Substitutions in a minibinder against a HicB family protein

The target was a HicB family protein from Eubacteriales.

Target sequence: MKYVYPVIFTQTADCVLVDVPVLDIQTEGTDMADAISMARDSIGLKGITLEDQGLEIPKPTKDIKKESNFSSEGDSLVSFVDIDFSDYRRMIDNRTVRKNVTLPSWLNYKAEQANVNFSKILQDGLISYLGLEQHH

Starting minibinder sequence: MEDEDEEELRRIIRRVVFFDADDDEDREEIIPHTIRLMKRLYRRGRSLETIVEHVVYTLGARSESRKKVIEFVAENYDEFLEAVREILEE

The two are predicted to dock like this:
């Protein structure tokens, strides 16, 4: 199910500020395209965080007349950003994650001499160990 | 004095930005933008706790390990909040 939140974008000299009043979100992007992306990601992150805490996600309202916290910083416009929180949660489950690992010194030395892609080897190893090889 | 406090805040934010063990030069640019956002929110009268929350979601949105960033800051919340206080409240 998609929700549609009103978002106030404020163009400044060096960034686009983002204000999502319903969710009390303030962030920024480097340009309008980035600001829209940051709005959607921030909404998604706050929403699934609230759900994981057993709280309800505030529903969108039709009240779009509120002044932005950033109105004095530049030219503002009101727009709308859609989000499906279930799709967002599935998307972030599929994103690459980082792991801090420790290797014996001798092994790390040999791997560096061979110019190894550590991430690729780890992924291939886990896929193989877990039996997740792509069919070919 | 002010440089020392800001340098400590930069170090803490850097730990969050590079949490994913990515030494990408572009991620270093996130740090001054984050501090500027914090100062904007402070000038608007937002509480330090609210500012930390907004920074966490902003940093999380730029991370490949989004929820892990949120968890990392939560585990180090008092340290992060105190560093923010020292810069914003002098």
């Amino acid at each position: 199910m998609k929700y549609v939140y009103p978002v106030i974008f404020t163009q400044t000299a060096d960034c686009v500020l983002v204000d999502v009043p319903v969710l009390d979100i303030q962030t920024e992007g480097t340009d309008m395209a980035d600001a829209i992306s940051m709005a959607r990601d921030s909404i998604g992150l706050k929403g699934i965080t609230l759900e994981d805490q057993g709280l309800e996600i505030p529903k969108p309202t039709k009240d779009i007349k509120k002044e932005s916290n950033f109105s004095s910083e530049g030219d503002s416009l009101v727009s709308f950003v859609d989000i499906d929180f279930s799709d967002y949660r599935r998307m972030i489950d599929n994103r690459t994650v980082r792991k801090n690992v420790t290797l014996p010194s001798w092994l790390n030395y040999k791997a560096e001499q061979a110019n190894v892609n550590f991430s690729k080897i780890l992924q291939d190893g886990l896929i193989s160990y877990l039996g997740l090889e792509q069919h070919h | 004095m002010e440089d020392e406090d800001e340098e400590e805040l930069r170090r803490i934010i850097r730990r969050v930005v590079f949490f994913d063990a990515d030494d990408d030069e572009d991620r270093e640019e996130i740090i001054p933008h984050t501090i500027r956002l914090m100062k904007r929110l402070y000038r608007r009268g937002r509480s330090l706790e609210t500012i930390v929350e907004h920074v966490v979601y902003t940093l999380g949105a730029r991370s490949e390990s989004r929820k892990k960033v949120i968890e990392f800051v939560a585990e180090n919340y008092d340290e992060f909040l105190e560093a923010v206080r020292e810069i914003l409240e002098e």

All structures and binding effects here were predicted by a model, and experiments might show otherwise.

The first mutant changed binder Leu41 to Phe, Gly60 to Ser and Arg66 to Gln. Leu41, in helix 2, had rested on target Gln26 and Phe70, and Gly60, in helix 3, had grazed target Leu45. Arg66, in helix 4, had formed a salt bridge with target Asp41 while lying against Leu45 and Ile92, near Arg95. The calculation strongly disfavored the mutant. No reliable complex emerged, so the responsible substitution could not be identified.

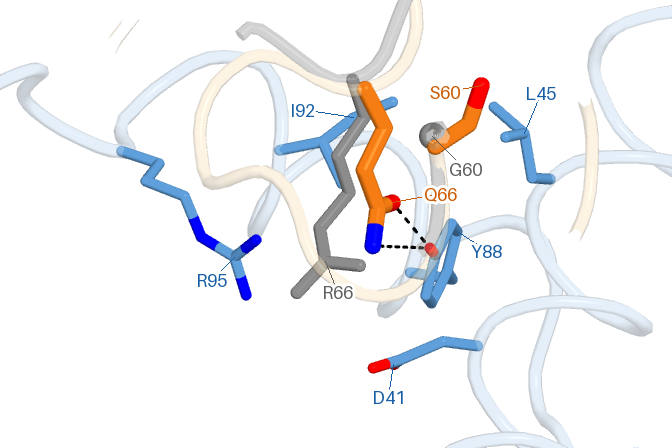
Arg66 to Gln and Gly60 to Ser near target Asp41, Leu45 and Ile92, with old side chains gray, new ones orange and target residues blue. The close-ups each come from a single predicted structure, whose polar contacts are dashed; the text counts only contacts that most of the models share.

Again from the starting design, binder Thr50, which had no lasting contact, went to Ser, and Arg66, the partner of target Asp41, went to Lys. The modelled interface improved greatly, and both substitutions were carried forward. Lys66 kept the arginine's contacts. Elsewhere, binder Tyr57 reached target Thr49, while binder Leu41 left target Phe70 and binder His54 lost its hydrogen bonds to target Gln26. The slimmer cation may have fitted better, but the contacts did not explain so large a gain.

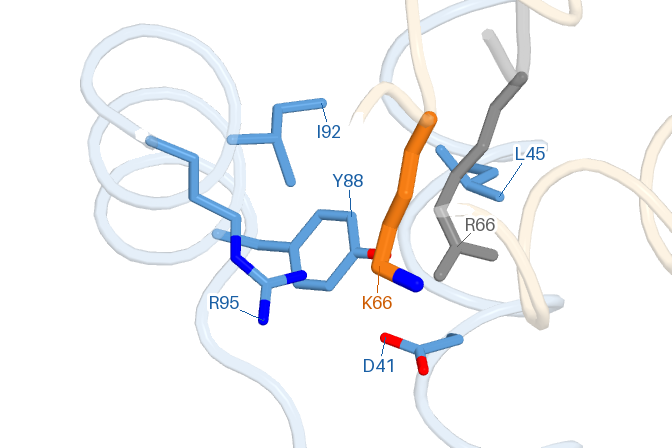
Arg66 to Lys among target Asp41, Leu45, Ile92 and Arg95.

The next mutant combined binder Ala61 to Gly, Glu64 to Lys and Ile70 to Tyr. Ala61, in helix 3, had sat against target Met38 and Asp41, the loop residue Glu64 had brushed target Arg95 and Val97, and Ile70, in helix 4, had touched target Leu45. By the model, this mutant was far less likely to bind. Its placement was uncertain; glycine may have loosened the helix, or tyrosine crowded the interface.

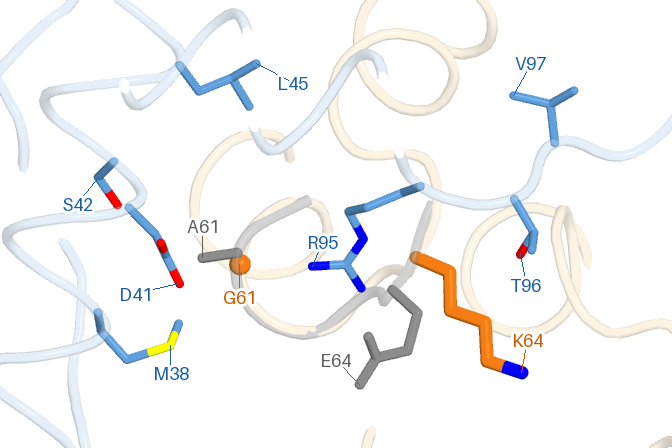
Ala61 to Gly and Glu64 to Lys beside target Met38, Asp41, Arg95 and Val97.

Binder Asp22, Glu53 and Lys67 were each changed to Gln. Asp22, in a loop, had touched target Lys99, while Glu53 in helix 3 and Lys67 in helix 4 had formed salt bridges with target Lys46 and Asp52, respectively. Predicted binding was essentially unchanged, and the substitutions were not kept. Gln22 and Gln53 made no stable contacts, and Gln67 lay against target Ile48 and Ile92. Both bridges appeared dispensable, although the new packing may have offset their loss.

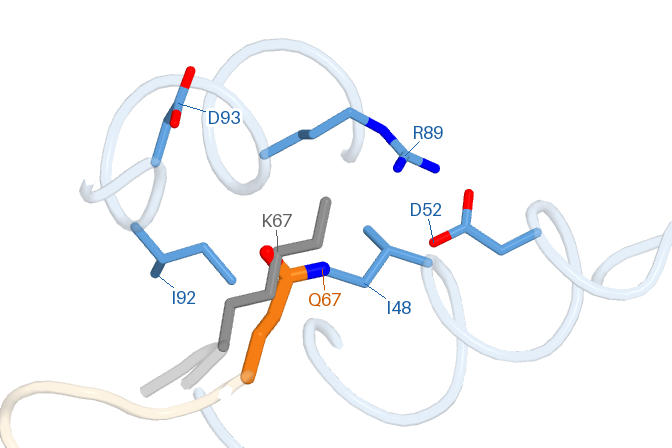
Lys67 to Gln near target Ile48, Asp52 and Ile92.

Another mutant changed binder Arg36 to Ala and Arg62 to His. Arg36, in helix 2, had paired with target Asp14; Arg62, in helix 3, had paired with target Asp34 and leaned on Met38. The substitutions were predicted to diminish binding severely. The model found no dependable arrangement, perhaps because two acidic sites had lost their positive partners at once.

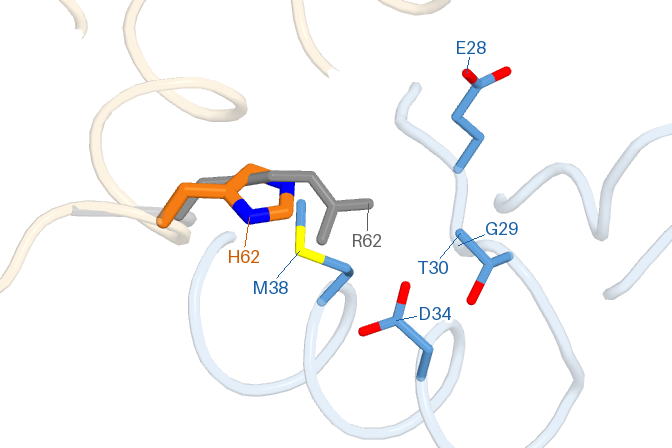
Arg62 to His beside target Asp34 and Met38.

Binder Ala21 to Leu, in a loop, was tried with Arg36 to Gln and Glu53 to Met. Ala21 had no regular partner, whereas the other two had bridged to target Asp14 and Lys46. The modelled interface deteriorated. Gln36 only skimmed target Asp14, Leu21 and Met53 held no contacts, and binder Tyr57 left target Thr49. Since removing Glu53 had been tolerated before, the loss of Arg36 was the likelier cause.

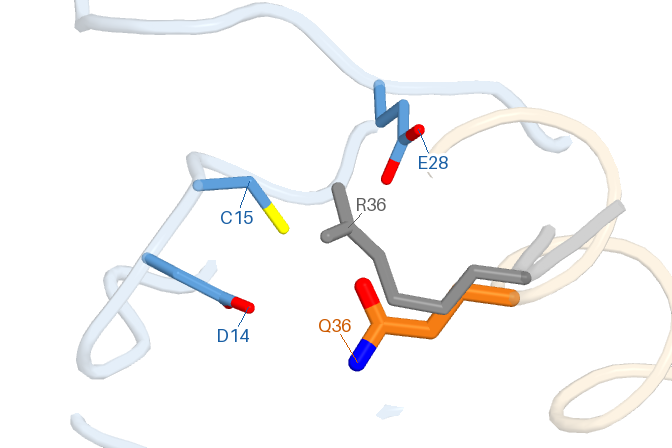
Arg36 to Gln near target Asp14, Cys15 and Glu28.

Binder Arg44 then went to Ala, Ala61 to Asp and Arg62 to Phe. Arg44, in helix 2, had hydrogen-bonded to target Ser72 and the backbone of Asn69. The other two had shared target Met38, with Ala61 also against target Asp41 and Arg62 paired with target Asp34. The calculation heavily disfavored this combination and gave no trustworthy complex. Besides removing polar contacts, it would have set a carboxylate beside target Asp41, a plausible source of repulsion.

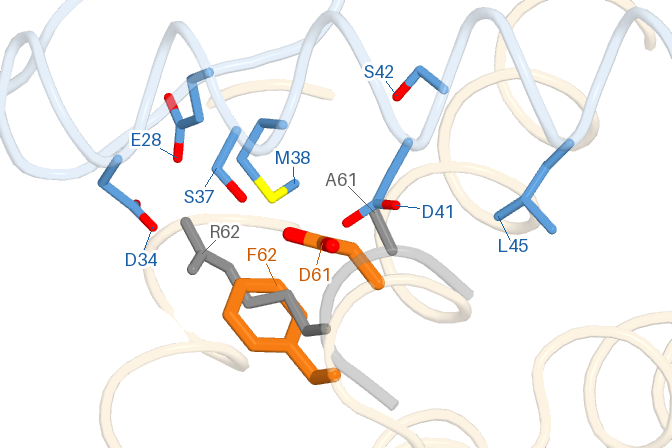
Ala61 to Asp and Arg62 to Phe, laid onto the earlier design's pose, near target Asp34, Met38 and Asp41.

The following mutant carried binder Leu37 to Ala, Glu64 to Asp and Lys67 to Ile. Leu37, in helix 2, had covered target Thr27, Glu64 had lightly met target Arg95 and Val97, and Lys67 had paired with target Asp52. Binding became less likely, by the model. Ile67 touched target Ile48 and Ile92, as the tolerated glutamine had, and Asp64 had no partner. Ala37 scarcely reached target Glu28, and neighboring binder Arg40 lost its bridges to target Asp14 and Glu73, suggesting that leucine had helped seat helix 2.

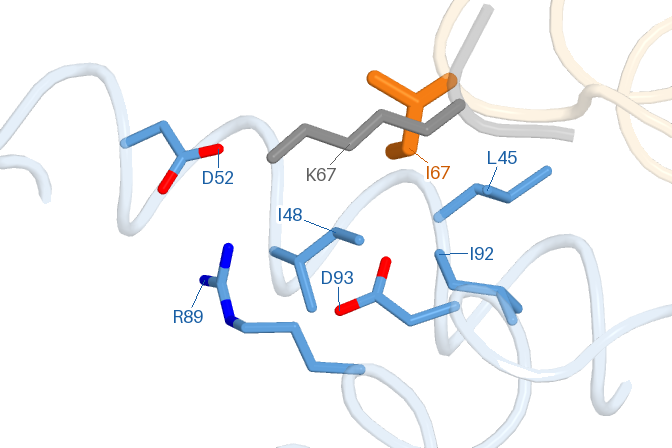
Lys67 to Ile among target Ile48, Asp52 and Ile92.

Binder His33 to Arg, Glu53 to Lys and Lys66 to Tyr came together. His33, in helix 2, had grazed target Glu28, and the other two had paired with target Lys46 and Asp41. A steep fall in binding was predicted, with no well-defined complex. Lys53 would have faced a like charge, and Tyr66 could not have kept the salt bridge, so either may have contributed.

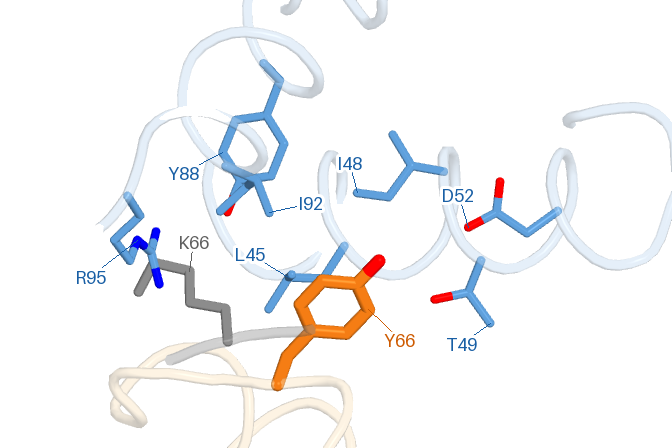
Lys66 to Tyr near target Leu45, Ile48, Tyr88 and Ile92.

Next, binder Ala61 went to Asn, Arg62 to Gln and Phe72 to Glu. The first two had covered the patch of target Asp34, Met38 and Asp41, while Phe72, in helix 4, had no persistent target contact. The mutant was strongly disfavored by the calculation and could not be placed reliably. Disruption of that patch was one possible reason, though replacing phenylalanine with a charge might also have disturbed the binder's fold.

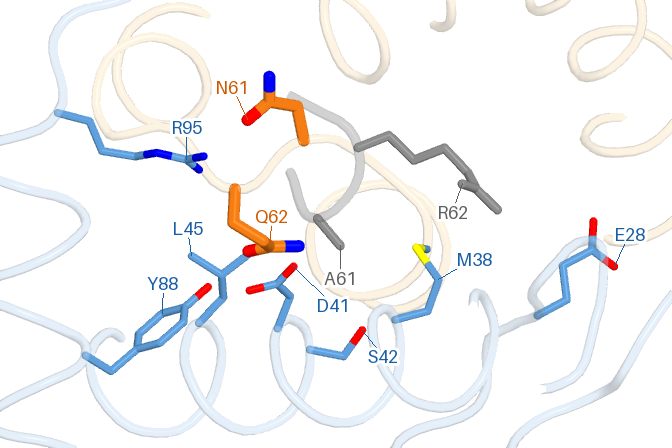
Ala61 to Asn and Arg62 to Gln, laid onto the earlier design's pose, near target Met38, Asp41 and Ser42.

The best design so far, still the second mutant, received His54 to Asn, Tyr57 to Leu and Ser65 to Lys. In helix 3, His54 had touched target Ile25 and Gln26 and hydrogen-bonded to the backbone of Asp24, and Tyr57 had spanned target Leu45, Lys46 and Thr49. The loop residue Ser65 had brushed target Val97. The modelled interface improved, and all three substitutions were retained. Asn54 hydrogen-bonded to the backbone and side chain of target Gln26, Leu57 stayed against target Leu45 and Lys46, and Lys65 just reached target Asn94. Binder Leu41 also regained target Phe70. The compact amide probably suited the target strand, although its effect was not isolated.

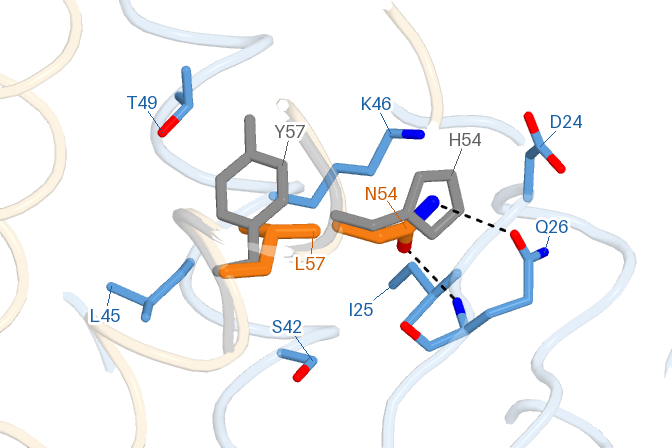
His54 to Asn and Tyr57 to Leu beside target Ile25, Gln26, Leu45 and Lys46.

On this background, binder Leu37, which lay on target Thr27, went to Pro, and Lys68, which grazed target Asn94 from helix 4, went to Tyr. The pair was predicted to diminish binding. Tyr68 settled against target Asn94, but Pro37 met target Glu28 instead of Thr27, and binder Asn54 lost its bond to the side chain of target Gln26. As with alanine, leucine's packing was probably missed, and proline may also have distorted the helix.

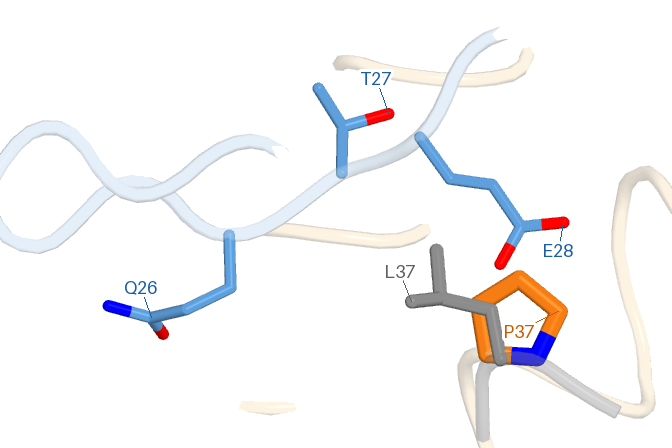
Leu37 to Pro along target Gln26, Thr27 and Glu28.

A further mutant changed binder Ile31 to Val, Arg46 to Lys and Ile87 to Val. The isoleucines, in helices 2 and 4, had no lasting target contacts; Arg46, in a loop, had bridged to target Asp24 and hydrogen-bonded to Gln26. The calculation favored this mutant, which became the best design so far. Binder Lys46 kept only the salt bridge and neither valine engaged the target, so the contacts left the gain unexplained.

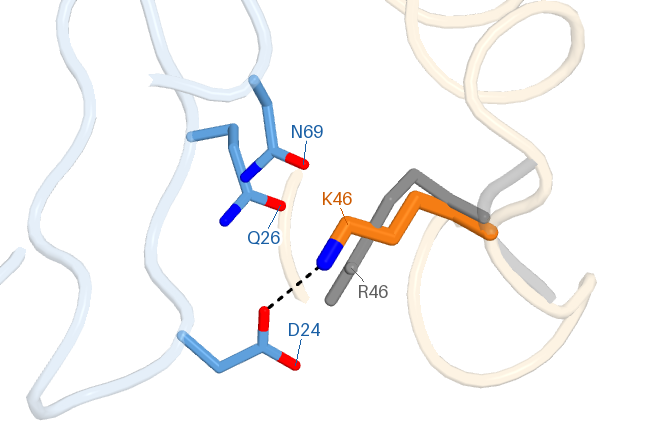
Arg46 to Lys near target Asp24, Gln26 and Asn69.

Binder Leu41 to Met, Lys46 to Leu and Glu64 to His followed. Leu41 had touched target Gln26 and Phe70, Lys46 had paired with target Asp24, and Glu64 had skimmed target Gln134. The modelled interface held about level, and the mutant was set aside. Met41 and Leu46 both rested on target Gln26, His64 met target His136, and binder Arg44 added packing against target Asn69 and Phe70. These contacts may have compensated for the lost bridge.

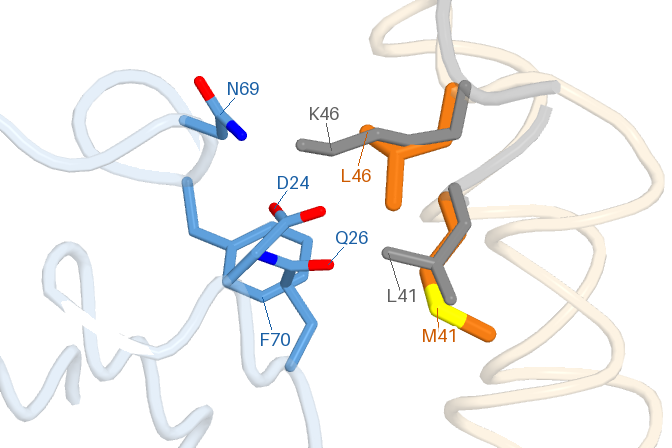
Binder Lys46 to Leu and Leu41 to Met near target Asp24, Gln26 and Phe70.

Binder Arg36 then went to Leu, Lys66 to Glu and Lys68 to Tyr. Arg36 had bridged to target Asp14 and Glu28, Lys66 had paired with target Asp41, and Lys68 had brushed target Asn94. By the model, the mutant was less likely to bind. Leu36 lost contact, Glu66 paired with target Arg95 instead, and Tyr68 touched target Arg98 and hydrogen-bonded to Asn100. The new interactions apparently did not make up for those lost with the target's acids.

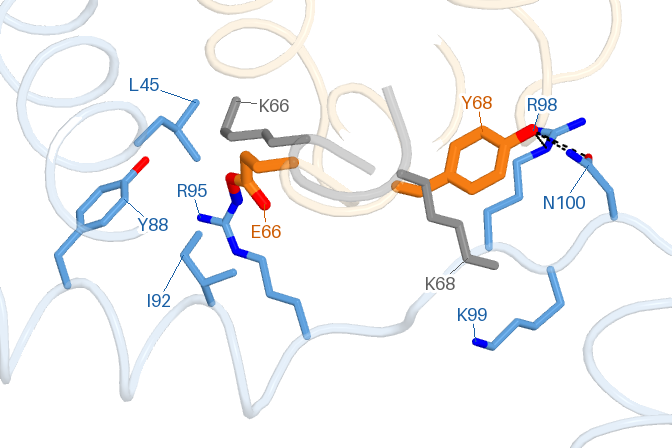
Lys66 to Glu and Lys68 to Tyr near target Ile92, Arg95, Arg98 and Asn100.

Binder Glu53 to Gly was combined with Lys66 to Tyr and Lys68 to Gln. The first two had formed bridges to target Lys46 and Asp41, and the third had lightly met target Asn94. The modelled interface deteriorated sharply. Tyr66 lay against target Leu45, Ile48 and Ile92, but both it and binder Ala61 lacked contact with target Asp41. Gly53 had no partner, and Gln68 only grazed target Val97 and Arg98. Aromatic packing seemed a poor replacement for the charge, and glycine may have destabilized helix 3.

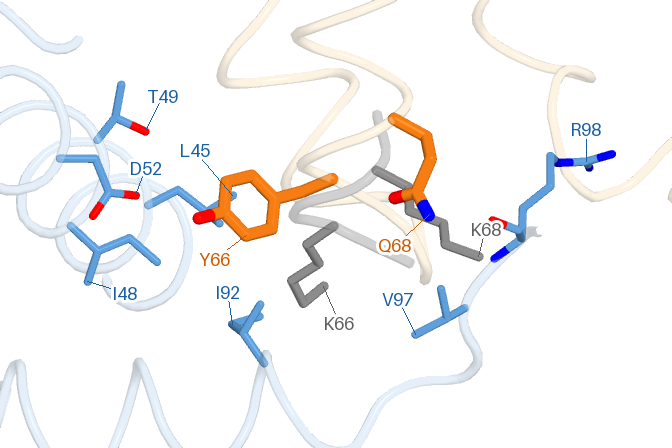
Lys66 to Tyr and Lys68 to Gln near target Leu45, Ile48, Ile92 and Val97.

The best design overall carried Ile31 to Val, Arg46 to Lys, Thr50 to Ser, His54 to Asn, Tyr57 to Leu, Ser65 to Lys, Arg66 to Lys and Ile87 to Val. The calculation favored it greatly over the start and placed it confidently on the target.

Final sequence: MEDEDEEELRRIIRRVVFFDADDDEDREEIVPHTIRLMKRLYRRGKSLESIVENVVLTLGARSEKKKKVIEFVAENYDEFLEAVREVLEE

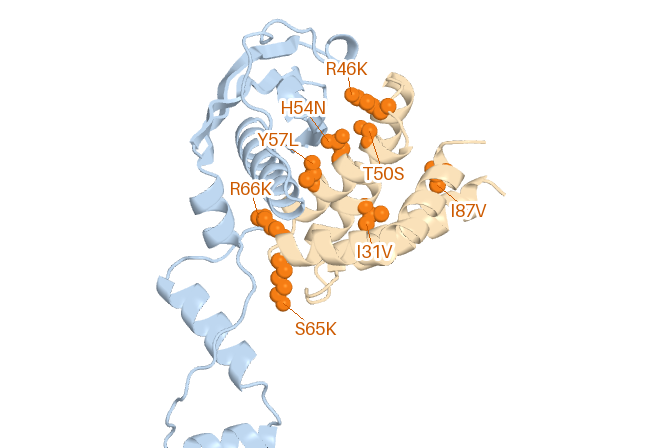
The final complex, with the target pale blue, the binder pale orange and side chains that differ from the start as orange spheres.

The predictions favored a binder that met this target's acidic residues with long, positive side chains: Arg36 at target Asp14 and Glu28, Arg62 at target Asp34, and Lys66 at target Asp41, where its aliphatic stem also lay on target Leu45 and Ile92. Binder Arg40 and Arg44 added bridges to target Glu73. Between these charges, the favored design set Leu37 and Leu41 on the target strand, Asn54 and Thr58 in hydrogen bonds with target Gln26 and Thr27, and Leu57 and a small Ala61 against the target helix. The charges at binder positions 46, 53 and 67 appeared replaceable.

Because substitutions always came in groups, these assignments remained inferences. The predictions consistently disfavored mutants that removed the positive charge at binder position 36, 62 or 66, replaced Leu37 with alanine or proline, or exchanged Ala61 for glycine or a larger polar residue.